Fitting a nanobody to a bacterial sorting domain

The C-terminal sorting domain of a Flavobacteriaceae protein poses a mixed chemical problem: leucines and a tyrosine share one surface with positively charged side chains and exposed backbone. A binder must cover the oily parts without stranding polar groups away from water. None of these nanobodies has been made or assayed, so all structures and outcomes are computed.

Target: MFVLNNGAVTDIVIDGTNLGTADNTIAGFSYYPNPTTGVLNLRSVDNIENVSIYNLLGQRVMDSRVDATSSQLDVSALSPGTYLMKVSVNGQIGTYKVLKD

Starting nanobody: QVQLQESGGGLVQAGGSLRLSCAAAGRSISNFIVGWFRQAPGKEREFVGTMFIGDGDTYYADSVKGRFIISRDNAKNTVYLQMNSLKPEDTAVYYCAAADLSEGFDGLFSYWGQGTQVTVSS

Co-folded model of the target and the binder:
């Protein structure tokens, strides 16, 4: 049974992982932790309108109207793996990788 | 506003190789995700693999990992699927699909090709 290091990885916040270009990110938006074990905190300077999460098959597995500058998403029901999160802030769409442990 | 066209399908013997192409027209896919999917007769469409075109990261279904390789040629606006060590169970219509990372909340993949048939004989 793993007891060490799993908590240390999830306790240290590294800001969200870019998808390879700055054009798909929103200034002032961040999310943590990533990887996550069940909770995903969203923060933004400007109002977050919507958030959607997709699996790599392209299926939308979560869709949430936020309308706030911060929120917590419960992703505990998602299977372990890599997901894509699309976020809308002031009409701008950002896309981010999310790793669920 | 993006059109995808697959090519390179055909008949191949088990153990052989085939390379599929997905040519994109309309605009650059450099900021897209491109996925490969396949559908055998009487089965649901199956995920094969994806590439994030911007950073080149790839993800594969377990059934093809180590045998299939996705690559890109950004100058040609084209994505490839190299299929090695082919098995009869790889027989399917293969589709490429694309998602603009800056667009849309209605599903991920908005653009789909028409498909190309791959048949692997024993």

Numbering is sequential along each chain, with no antibody scheme applied. Initially, the binder's framework rests on target loop residues L56 and L57, CDR2 reaches K97, and CDR3 crosses strand residues Y54, L84, K86 and T95. Each candidate is compared with the baseline, the best design so far.

Would F109Y, in CDR3, be predicted to mature affinity?

Result: Yes, predicted affinity improves. The ring still packs against target L57 and G58 and now hydrogen-bonds to the backbone of L56, which probably outweighs the loss of binder D100's backbone bond to target K86. F109Y enters the baseline.

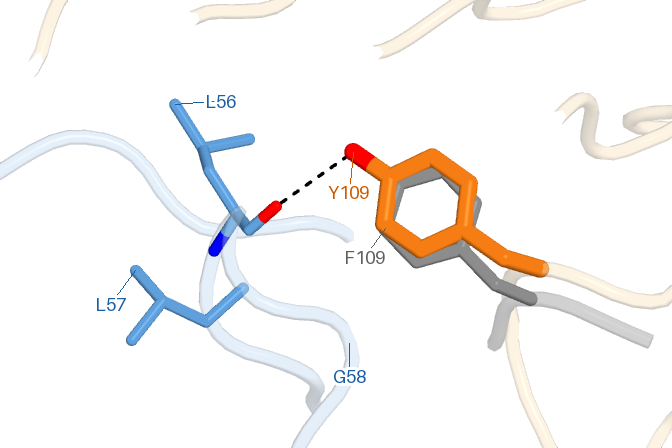
F109Y beside target L56, L57 and G58, with the old side chain gray, the new one orange and target residues blue. Dashes in these pictures mark polar contacts in a single prediction; only those that persist from model to model count as bonds in the text.

Is F105L, also in CDR3, predicted to be beneficial, detrimental or neutral?

Result: Neutral. Phenylalanine lies against target N50, V51, S52, K86, V87, S88 and I93. Leucine retains only N50, K86 and I93, but preserves the backbone hydrogen bonds to target Y54 and R60. The baseline stands.

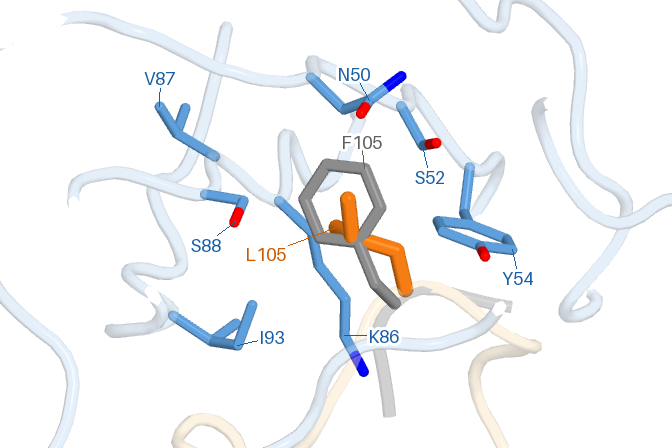
F105L near target N50, Y54, K86 and I93, with the old binder overlaid on the new pose.

Consider F105I. Does it raise, lower or preserve predicted binding?

Result: It roughly preserves it. Isoleucine touches target N50, V51 and K86 and keeps only the backbone bond to Y54. The baseline is unchanged.

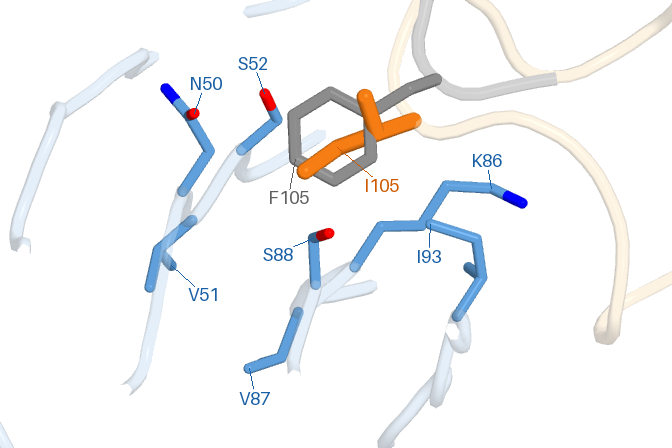
F105I near target N50, V51 and K86.

How would you characterise the computed outcome of F105V?

Result: Essentially unchanged binding is predicted. Valine gives up all the ring's packing, leaving the backbone bond to target Y54. These three substitutions suggest that the ring contributes little despite its broad reach. None is adopted.

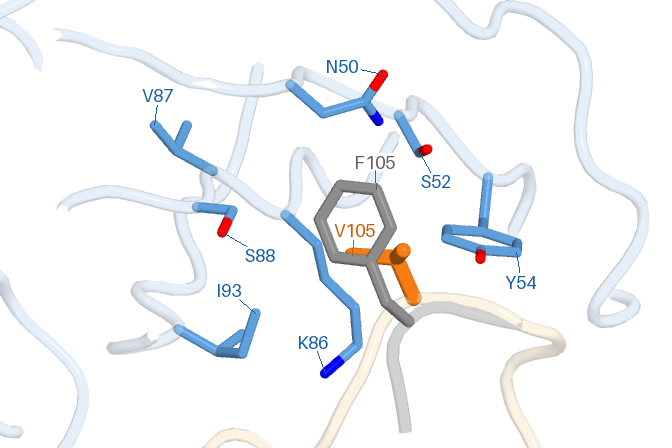
F105V near target N50, Y54, K86 and I93.

Is F52L/G104E, spanning CDR2 and CDR3, predicted to strengthen or weaken binding?

Result: It is predicted to strengthen it. Binder L52 keeps target L84 and K97 but releases L56. Where glycine only grazed the target, E104 forms a salt bridge with K86 and packs against I93. Binder D106 gains a salt bridge to target R60, while backbone bonds from binder E103 to K86 and F105 to R60 disappear. Charge pairing is a plausible explanation, but neither substitution is isolated. Both enter the baseline, where F105 now rests on target Y54 and K86.

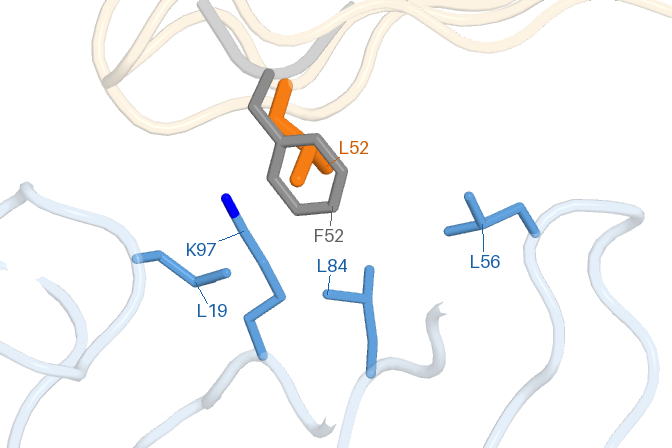
F52L near target L19, L56, L84 and K97.

Would F105Y/G107S, both in CDR3, count as affinity-maturing?

Result: No, predicted affinity erodes. Binder position 105 loses its packing and trades a backbone bond to target K86 for bonds to Y54 and R60. Serine hydrogen-bonds to the backbone of target G58, which glycine only brushed. The pose shifts, adding some contacts but separating binder S102 from target N24. The pair is dropped.

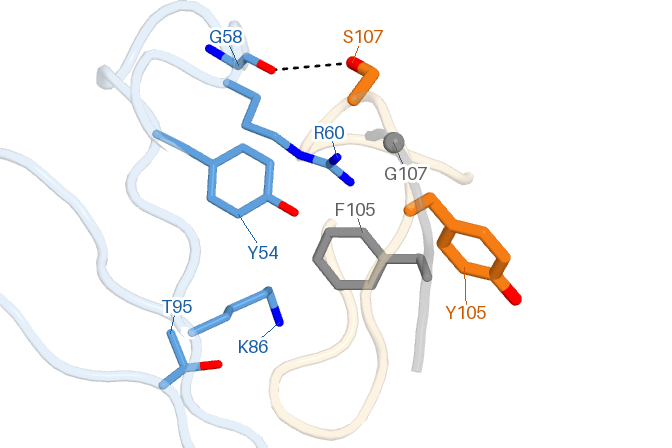
F105Y/G107S near target Y54, G58, R60 and K86.

Which label fits the prediction for F105Y alone: beneficial, detrimental or neutral?

Result: Detrimental. The ring again leaves target Y54 and K86, its backbone bond moves from K86 to Y54, and binder S102 loses target N24. New backbone bonds from binder E103 and L108 apparently do not compensate. The baseline stays.

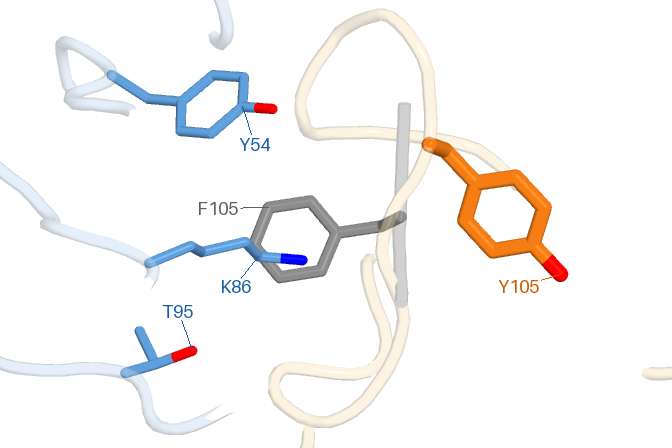
F105Y near target Y54, K86 and T95.

Consider G107S alone. Does predicted binding rise, fall or hold?

Result: It falls sharply. Serine merely grazes target Y54, without the bond to G58. Binder L52 loses target L84 and S102 loses N24, though binder I33 and E103 gain contacts. The damage seems indirect, perhaps through an altered loop shape. G107S is discarded.

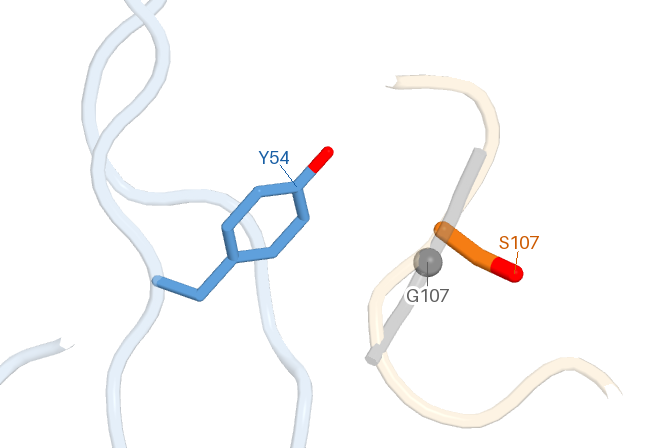
G107S beside target Y54.

What binding outcome is computed for Y59E, in CDR2?

Result: Greatly impaired binding is predicted. Tyrosine packs against target L56 and T82, whereas glutamate offers only a hydrogen bond to the T82 backbone. The pose shifts, pulling binder L101 off target T95 and S102 off N24. A charge is probably a poor replacement for a ring covering leucine, and Y59 stays.

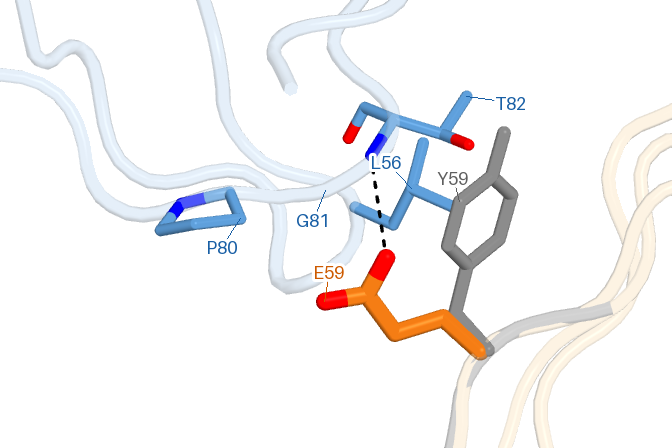
Y59E near target L56 and T82, with the old binder overlaid on the new pose.

Should L101I/G107A, in CDR3, strengthen or weaken predicted binding?

Result: It weakens it. Isoleucine keeps target T95 but exchanges L84 for T21 and N24, while alanine, like glycine, hardly reaches Y54 and G58. Binder S102 loses target N24, and F105 stops packing on K86. Either substitution could be responsible, and neither is kept.

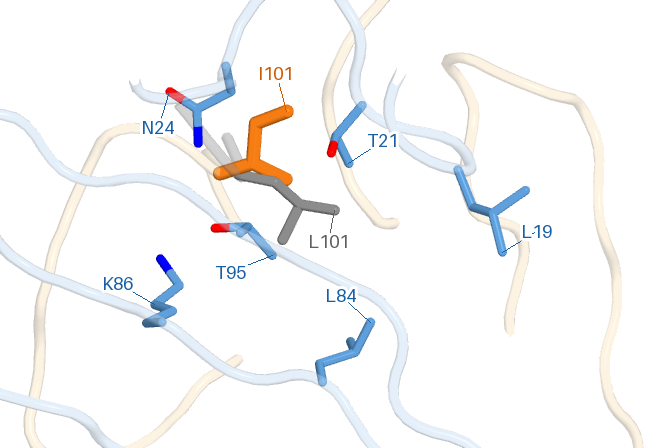
L101I near target T21, N24, L84 and T95.

Would the CDR3 pair E103R/Y109S be expected to mature affinity?

Result: No, predicted affinity drops steeply, and the binder cannot be placed reliably. Binder E103 had only grazed target I93, whereas Y109 held L56, L57 and G58. Losing that ring is a likely cause, though arginine on this positively charged surface may also hurt. The baseline stands.

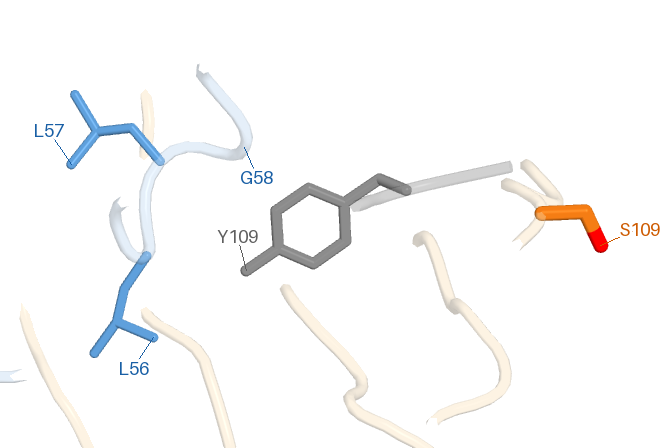
Y109S near target L56, L57 and G58, with the variant overlaid on the earlier design's pose.

Choose a predicted label for D106Y, in CDR3: beneficial, detrimental or neutral.

Result: Detrimental. Aspartate forms a salt bridge with target R60, while tyrosine finds no lasting partner. Binder L52 also loses target L84. The negative charge appears useful, so D106 stays.

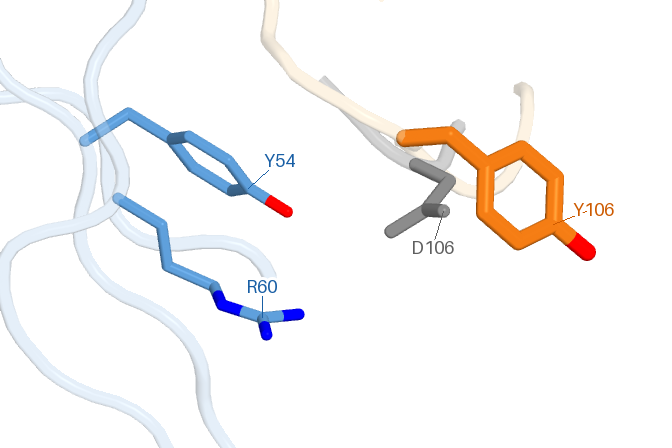
D106Y near target Y54 and R60.

Consider F105N. Does it raise, lower or preserve modelled binding?

Result: It roughly preserves it. Asparagine abandons the packing on target Y54 and K86, its backbone bonds to Y54 and R60 instead of K86, and binder S102 loses target N24. Tyrosine made similar changes yet fared worse, a difference the contacts leave unexplained. The baseline is retained.

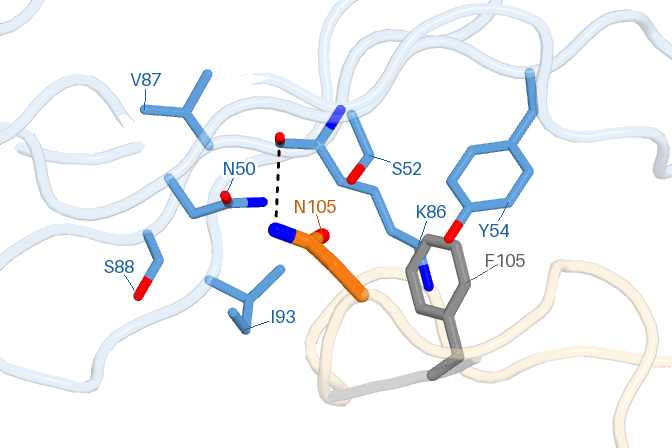
F105N near target N50, Y54 and K86, with the old binder overlaid on the new pose.

How would you describe the computed outcome of A99Q/F105Y, in CDR3?

Result: Improved binding is predicted. Neither alanine nor glutamine at 99 steadily touches the target. Binder Y105 loses the ring packing but this time keeps the backbone bond to target K86. Because F105Y alone weakened this same baseline in the model, Q99 makes the difference in this pairing, perhaps by supporting the loop. Both are carried forward.

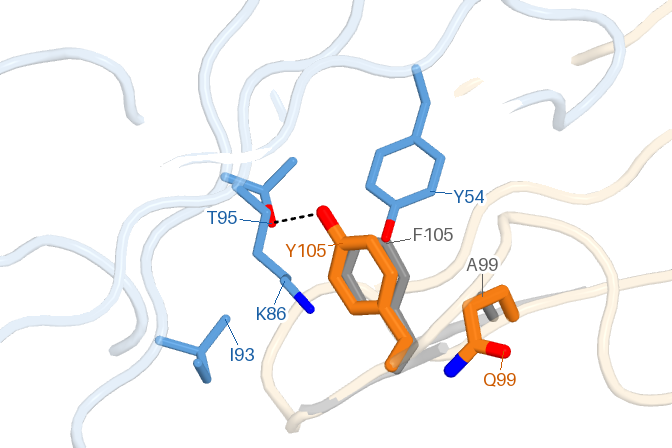
A99Q/F105Y with target Y54, K86, I93 and T95.

Is G107L, in CDR3, predicted to strengthen or weaken binding?

Result: It is predicted to strengthen it. Glycine brushed target Y54 and G58, and leucine makes no steady contact, but neighbouring binder D106 gains a backbone bond to Y54. The effect may again be on loop shape. Serine and alanine appeared in poorer candidates on an earlier baseline, so no simple size rule follows. G107L is adopted.

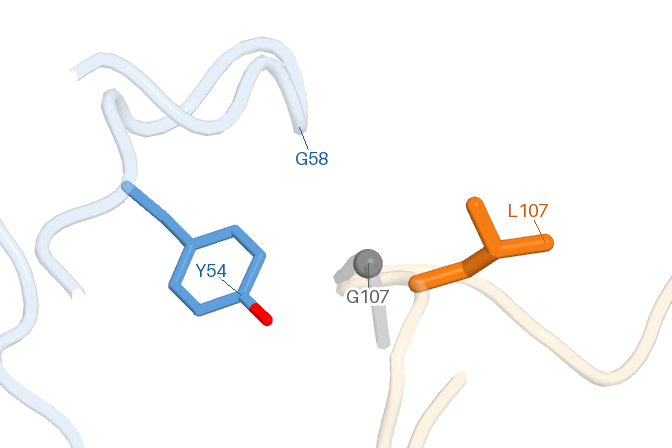
G107L near target Y54 and G58.

Would D55Q/L108T, spanning CDR2 and CDR3, be predicted to mature affinity?

Result: No, predicted affinity erodes severely. Binder Q55 forfeits the salt bridge to target K97 and only skims G20. Threonine keeps target G58 but loses leucine's packing on Y54 and L84. The pose shifts, and binder L52 and L101 lose packing too. A charge pair and hydrophobic cover vanish together, so blame cannot be apportioned. The pair is rejected.

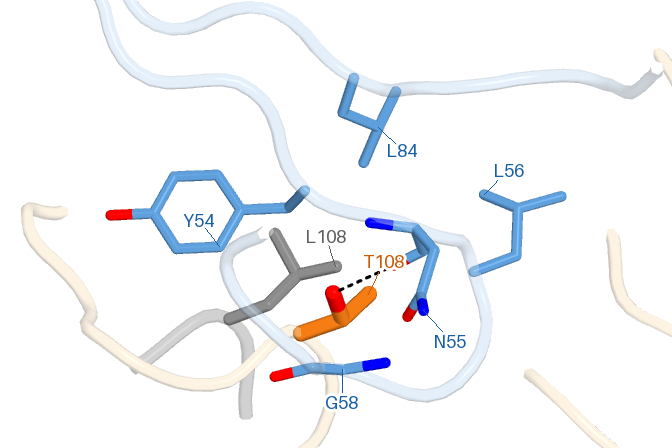
L108T near target Y54, G58 and L84.

Is Y109V, in CDR3, expected to be beneficial, detrimental or neutral?

Result: Strongly detrimental, with no dependable pose. Valine lacks both the ring that covers target L57 and G58 and the hydroxyl available to the L56 backbone. With the serine candidate, this suggests a need for an aromatic side chain. Y109 stays.

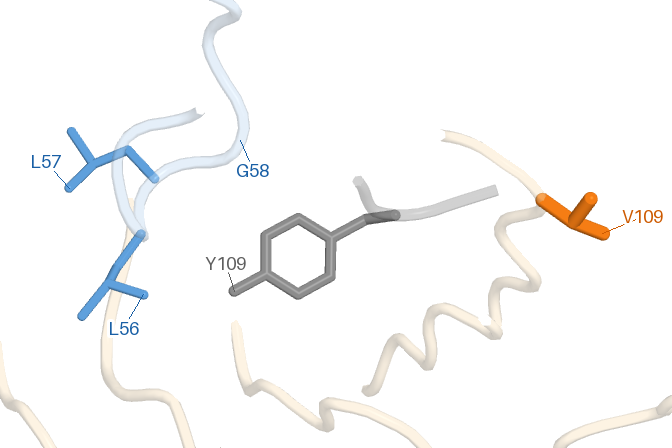
Y109V near target L56, L57 and G58, with the variant overlaid on the earlier design's pose.

The best design carries F52L/A99Q/G104E/F105Y/G107L/F109Y. It is predicted to bind far better than the start, with a confidently modelled interface.

Final nanobody: QVQLQESGGGLVQAGGSLRLSCAAAGRSISNFIVGWFRQAPGKEREFVGTMLIGDGDTYYADSVKGRFIISRDNAKNTVYLQMNSLKPEDTAVYYCAAQDLSEEYDLLYSYWGQGTQVTVSS

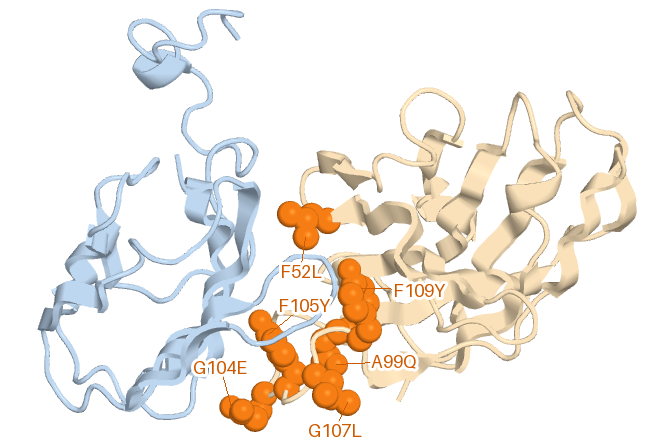
The final complex, with the target pale blue, the binder pale orange and side chains that differ from the start as orange spheres.

The predictions favor a hydrophobic core flanked by acids. Tyrosines at binder positions 59 and 109 cover the target's L56–G58 loop, the latter also bonding to its backbone. Binder leucines 52 and 108 cover target L84, with L108 reaching Y54, and L101 holds target T95. Binder D55 and D57 meet target K97, E104 meets K86, and D106 meets R60, although only D106 is probed alone.

Binder position 105 tolerates several side chains, and Y105, which in the final model packs on target Y54 and K86 and hydrogen-bonds to T95, is favored only alongside Q99. Positions 99 and 107 seem to act indirectly and should be judged in context. The predictions argue against a small residue at 109, glutamate at 59, serine at 107, and giving up the acids or leucines that face the target.